Mutating a nanobody against a DUF402 domain-containing protein

The target was a DUF402 domain-containing protein from the Terrabacteria group.

Target sequence: MTVVKLAPGGAEVTRYPGVVVEAGAPAPWLAVEARWVNRLVELDGLRFETGDTLHEFFSPHDWFNAFAVFSPDGRLRGWYANVTHPATLDQATDPPTLYWHDLFLDVVALPGGALTVRDEDELAEANLAATDLTLHARIVATCDEILRRVSVRAFPFNHATQ

Starting nanobody, numbered sequentially rather than by an antibody scheme: QVQLQESGGGLVMTGGSLRLSCAVSGRTISLFNMAWFRQAPGKEREFVSGMGRSGGISYSADSVKDRFTISRDKTKNTVYLQMNSLKPEDTAVYYCAAIEPGKSYEITSSGSYAYWGQGTQVTVSS

The predicted pose of the binder on its target:
């Protein structure tokens, strides 16, 4: 499977290979395993290191995704969740292509309990509160829903290991 | 300008209940991610409970999550902290705080909060 990230304006940001896996995802959620092959990146205490495994959870209905980051020895480093349009799947390509369209806000959740909301300034600068109030309200409410799911360990944030 | 004013603190027996209020003036509370922090003597200010600006979703520190509930009333522009099953270790000054809209933040970090009340004392006796 090919996974494609789209920027809020719709432009392609990156694409990468992934493998559909069993990770306890209830229908219609899809779990995709990807490998971090780039240099070390750290985002608000969440490290992505070369050789890390990501379990990426996508929904065709919910307005977010969630990425569990595992060290090569299988320890959970934390979660990176994105507010998005619902994921779309194009099965006409070979391999099939999964698209996710980013909508500014991201959440970093660390195993120690730290929760960080990122990119509020980018959302504010997009001026959606004045130009598309329905979309703005969706983004804000979805970010809060991600935080709630983390705090009570609801799916997908109850995915511990495997 | 935005001002936060806590009230409802006091002396209460172990196992008792108390409700704190935070009246917000100057701007509507629906613009803010809001939280309660507390500070015991000789300790750093610590996160207690928070509420996202959408209004339906709350988060609490593990030490209080089964006992404390944050809520709000938009008509009164007020945030509340309902504290049940109080323990002596809950003794602290309790602060209401708000995040400036459009700022990225860590929920549990006091440094993420731009607006603070004066605090209200809660004392839990044996």

Every structure and outcome here came from computational prediction, with nothing measured at the bench.

The first design was I57S+G102S. In the nanobody's CDR2, I57 had rested against target helix residues D144, E145 and R148, while G102 in CDR3 shared a backbone hydrogen bond with target D121. The pair outperformed the starting nanobody in silico by a wide margin and became the current lead. S57 stayed against D144 and R148 and hydrogen-bonded to E145, S102 kept the backbone bond, and binder D62 gained a salt bridge with target R153. A hydroxyl may have suited that charged surface better than isoleucine, though neither mutation was tried alone.

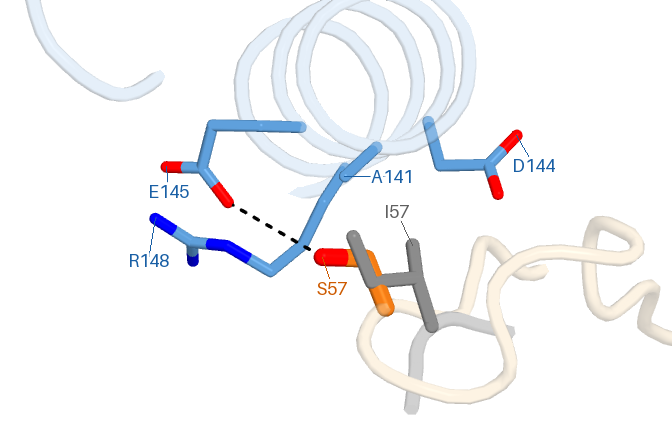
I57S beside target A141, D144, E145 and R148, with the old side chain gray, the new one orange and target residues blue. In every panel, a dashed line is a polar contact in that particular model; some don't hold up in repeat predictions, and the text doesn't count them.

Next came S54F+S58Q. Binder S54 had touched target V140 and A141 and hydrogen-bonded to D144 through both backbone and side chain, while S58 only grazed target R148 and S151. This design was predicted to bind far worse and was dropped. The pose shifted, F54 lay against target H136 and V140 without bonding to D144, and Q58 found no stable partner. Losing the serine's hold on the aspartate was a plausible cause.

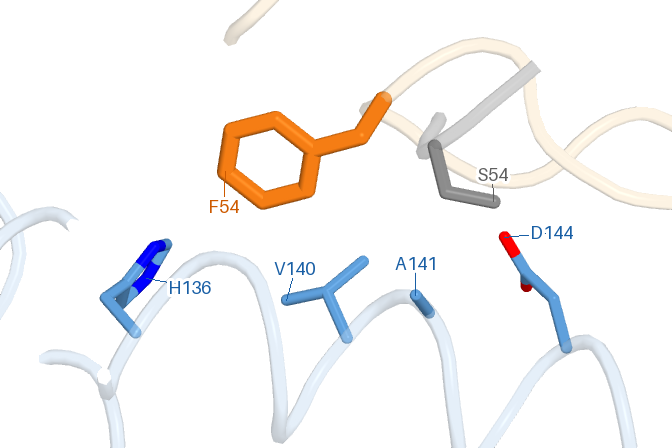
S54F with target H136, V140, A141 and D144.

S54W+S57H+P101R+S104R replaced the two helix-facing serines along with P101, which had touched target E120, and S104, which had bonded to the backbone of target D119. The combination was predicted to be strongly deleterious. No reliable binding pose emerged, so contacts could not identify the mutation responsible.

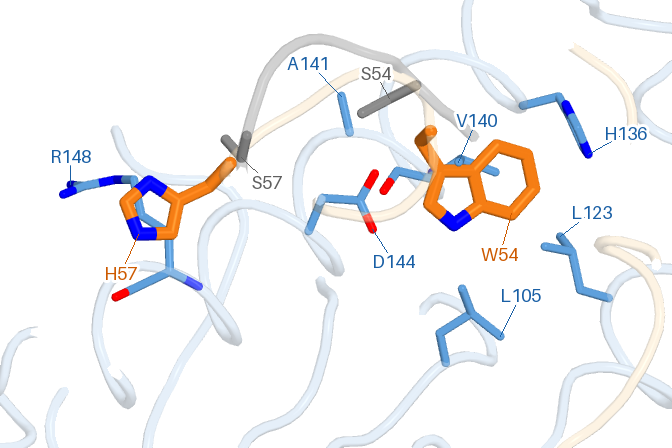
S54W and S57H laid onto the earlier pose, near target H136, V140, A141, D144 and R148.

E106T changed a CDR3 glutamate that had only brushed target strand residues A114, L115 and T116. It was predicted to be neutral and was not kept. T106 hydrogen-bonded to target T116, but binder S57 and S104 lost their bonds to target E145 and D119, so gains and losses may have cancelled.

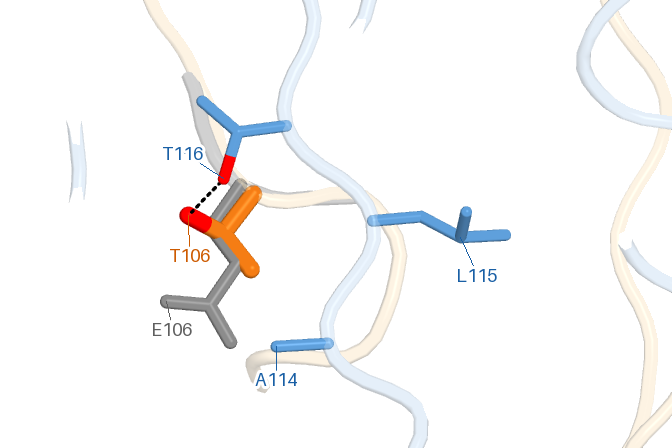
E106T alongside target A114, L115 and T116.

In S54R+Y59W+K103Y+S104N, the serines bonded to target D144 and D119 were changed together with Y59, which had leaned on target L147, and K103, which had skimmed target E120 and D121. The design badly underperformed the current lead in silico. W59 and N104 preserved the earlier contacts and Y103 met D121, but R54 lay against target A137 and V140 with no bonds to D144. That again suggested a need for serine at 54, without isolating it.

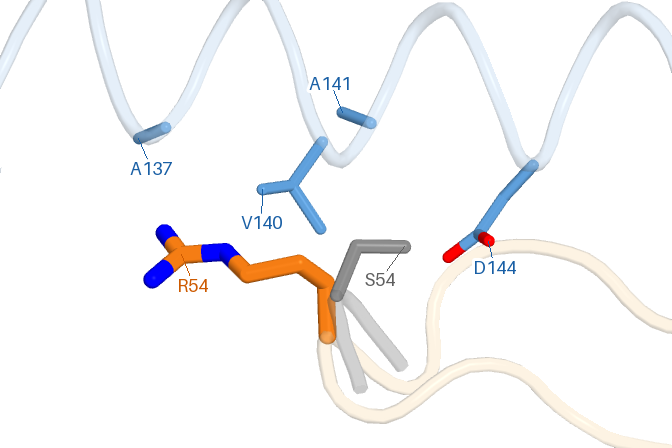
S54R with target A137, V140, A141 and D144.

S30D+N33R+G52S+E106N involved two CDR1 residues with no lasting target contact, plus G52 and E106, which had lightly touched target D144 and the target strand, respectively. These mutations were predicted to weaken binding greatly. The new contacts looked attractive: R33 formed salt bridges with target E120 and D144, S52 bonded to D144, and N106 bonded to the backbone of target L115. However, binder R53 and S54 came away from target V140, and S54 from A141 too. Added polar contacts, which carry a cost in shed water, may not have repaid that lost packing.

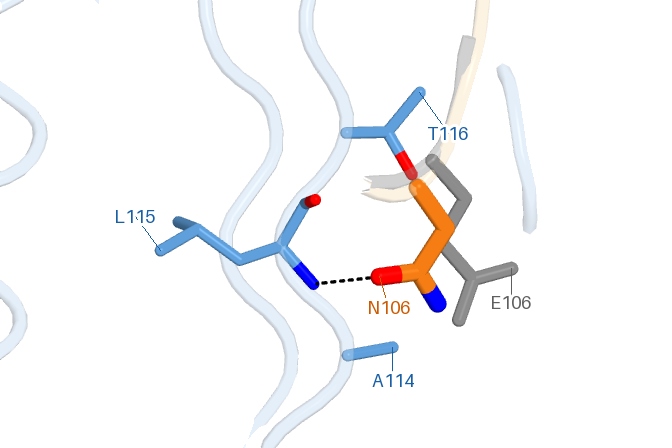
E106N alongside target A114, L115 and T116.

S57H, on its own, replaced the serine that had touched target D144 and R148 and bonded to E145. The swap was predicted to be very harmful. H57 sat against D144 and E145 but lacked both the hydrogen bond and the R148 contact, which suggested that its polar ring fitted this patch poorly.

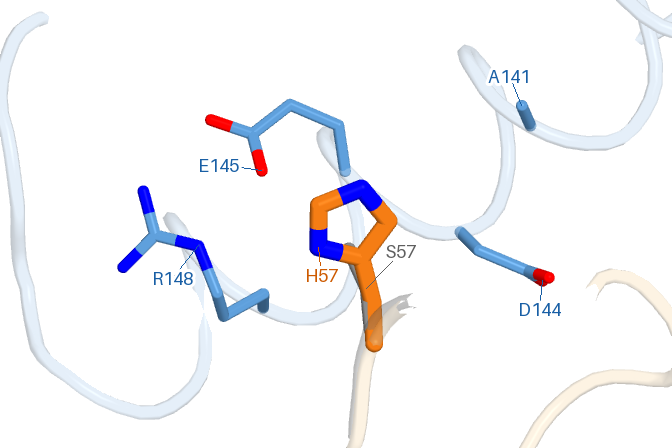
S57H facing target A141, D144, E145 and R148.

I107V shortened a CDR3 side chain that had nestled against target L115, V117 and L147, at a position whose backbone bonded to that of L115. It was predicted to be beneficial and joined the current lead. V107 kept the backbone bond and both leucine contacts while giving up V117. Valine may have fitted more comfortably, but the contacts did not explain the gain.

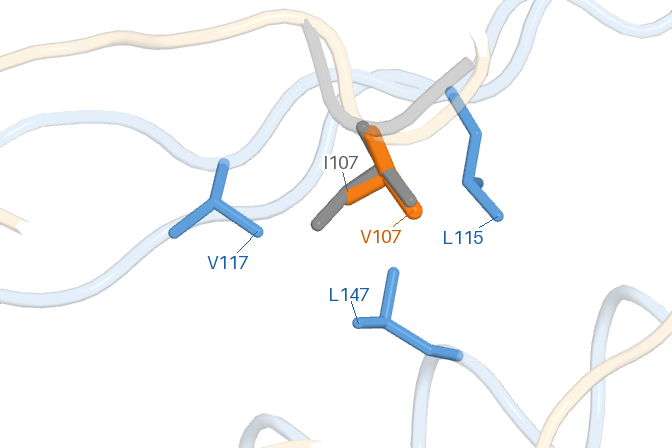
I107V among target L115, V117 and L147.

G52S+R53S+K103R+Y105R altered the lightly engaged G52 and K103 and two more involved residues. R53 had formed a salt bridge with target E120 and touched V140, and Y105 had lain on target V117, backbone bonded to backbone. Much worse binding was predicted. In a shifted pose, R105 kept the backbone bond and paired with E120, but S53 made no stable contact and binder S54 lost its bonds to target D144. An arginine supplied from CDR3 apparently could not make up for a loosened CDR2.

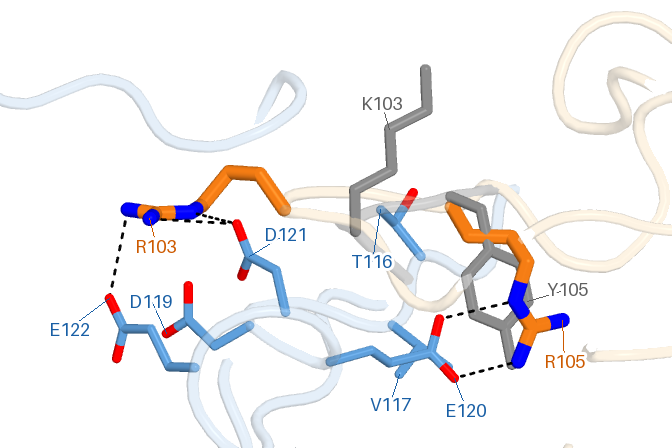
Y105R and K103R near target V117, D119, E120 and D121.

R53Y+G55Y+S57H+Y105T again replaced the partners of target E120 and V117, along with S57 on the helix and G55, which had grazed target D144. In silico it underperformed by a large margin. The nanobody docked differently, with Y53 at target D144 and R148, H57 at V140 and C143, and T105 at R138, A141 and T142. Removing several anchors together probably cost it the original arrangement.

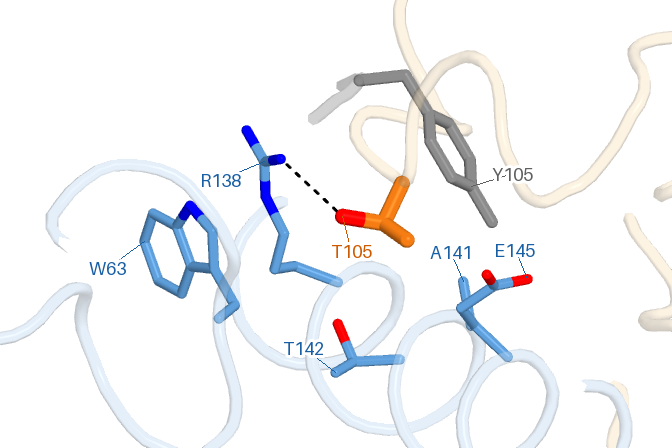
Y105T near target R138, A141 and T142, with the old binder laid onto the new pose.

G56E+S57F+K103G+E106T followed. G56 had made no consistent contact, S57 had held its bond to target E145, and K103 and E106 had only skimmed the target. The set was predicted to strengthen binding, and all four mutations entered the current lead. F57 spread across target A141, D144, E145 and R148, while E56 just reached A141. G103 made backbone hydrogen bonds with target D119 and E120, and T106 bonded to target T116. Binder S104 traded target D119 for D44 and V117, and binder Y105 gained a bond to E120. The phenyl ring may have covered the helix's nonpolar atoms while glycine let CDR3 settle closer. No single mutation could be credited, although E106T alone had earlier looked neutral.

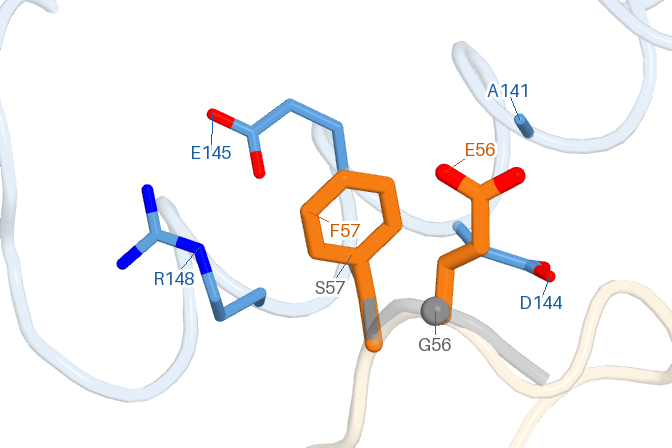
S57F and G56E facing target A141, D144, E145 and R148.

F57V+G103T exchanged that helix-covering ring and the glycine bonded to target D119 and E120. The pair was predicted to bind worse and was set aside. T103 retained the backbone bonds and also touched target D121, whereas V57 no longer reached target A141 or E145. Reduced coverage of the helix, a stiffer loop, or both could have been responsible.

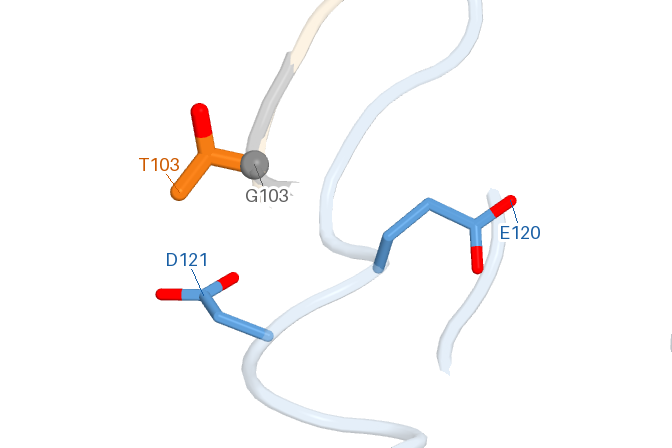
G103T next to target E120 and D121.

V107S put a hydroxyl where valine had sat against target L115 and L147. This single mutation was predicted to be severely deleterious, and the nanobody could no longer be placed with confidence. Since isoleucine and valine had both been accommodated, the leucine patch probably required a nonpolar partner.

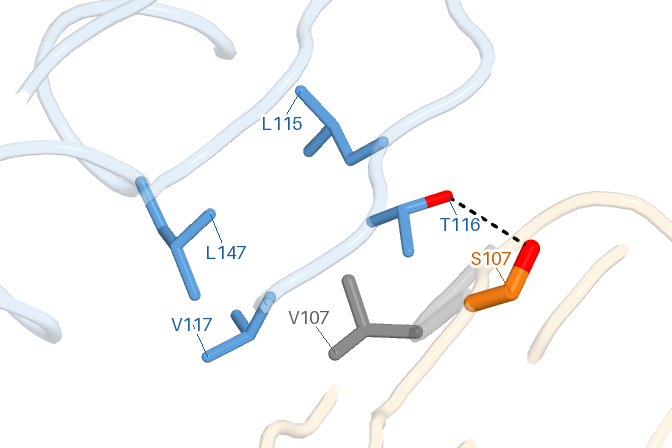
V107S with target L115, T116, V117 and L147.

F57W+S58D+G103K+S104I changed the ring on the helix, its marginally engaged neighbor, the backbone-bonded glycine and the serine linked to target D44 and V117. It fell far short of the current lead in silico. With no dependable pose there were no new contacts to read, though isoleucine could not have replaced a hydrogen-bonding hydroxyl.

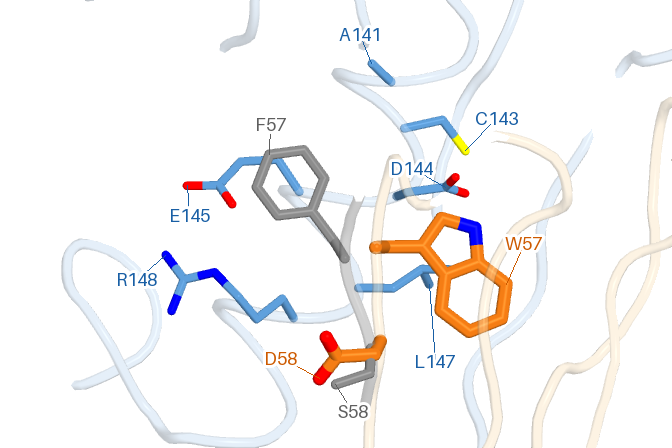
F57W and S58D laid onto the earlier pose, near target A141, D144, E145, L147 and R148.

G52S+F57M+S58A+P101S replaced F57 on the helix, P101 against target E120, and G52 and S58, which had brushed target D144 and the R148 area, respectively. The combination was predicted to weaken binding sharply, and no trustworthy pose was available to explain why. Every design containing G52S had fared poorly, but always in the company of other mutations.

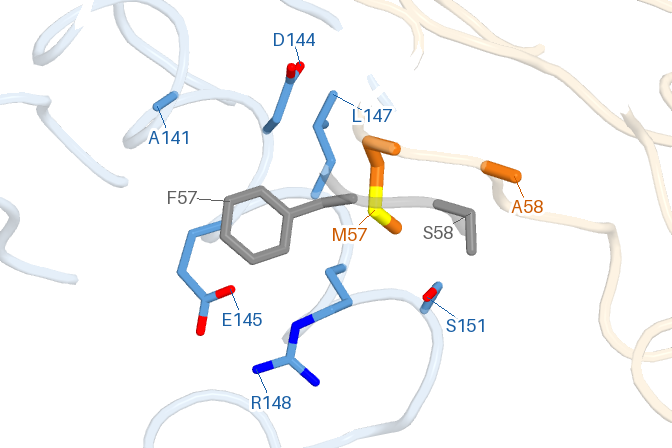
F57M and S58A near target A141, D144, E145, R148 and S151.

The best design overall was therefore the eleventh, carrying G56E+S57F+K103G+E106T on top of the earlier gains. Relative to the start it was G56E+I57F+G102S+K103G+E106T+I107V, and it was predicted to bind far better, with a confidently modelled interface.

Final sequence: QVQLQESGGGLVMTGGSLRLSCAVSGRTISLFNMAWFRQAPGKEREFVSGMGRSGEFSYSADSVKDRFTISRDKTKNTVYLQMNSLKPEDTAVYYCAAIEPSGSYTVTSSGSYAYWGQGTQVTVSS

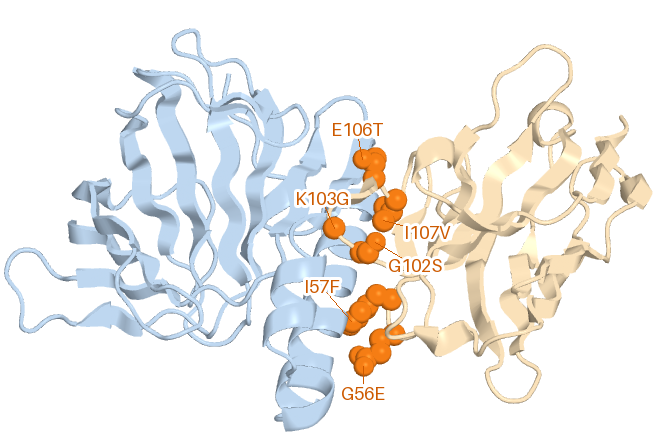
The final complex, with the target pale blue, the binder pale orange and side chains that differ from the start as orange spheres.

Taken together, the predictions favored a binder that held the target's V140 to R148 helix with CDR2 and its L115 to E120 stretch with CDR3. In CDR2 that meant arginine at 53 for target E120 and V140, a small hydrogen-bonding serine at 54 for target D144, and tyrosine at 59 against target L147. Position 57 accepted serine or phenylalanine in improved designs, whereas histidine fared poorly, so size alone was no guide. Framework D62 added a salt bridge to target R153.

In CDR3 the predictions favored backbone hydrogen bonding, with glycine at 103, serine at 104, tyrosine at 105 over target V117, and a compact hydrophobe, preferably valine, at 107 against target L115 and L147. Binder P101, T106 and T108 supplied supporting contacts. The clearest things to avoid were serine at 107 and histidine at 57, each tested alone. Bulky residues at 54 and replacement of R53 were also disfavored, though only in combinations, as was adding polar contacts at the expense of existing packing.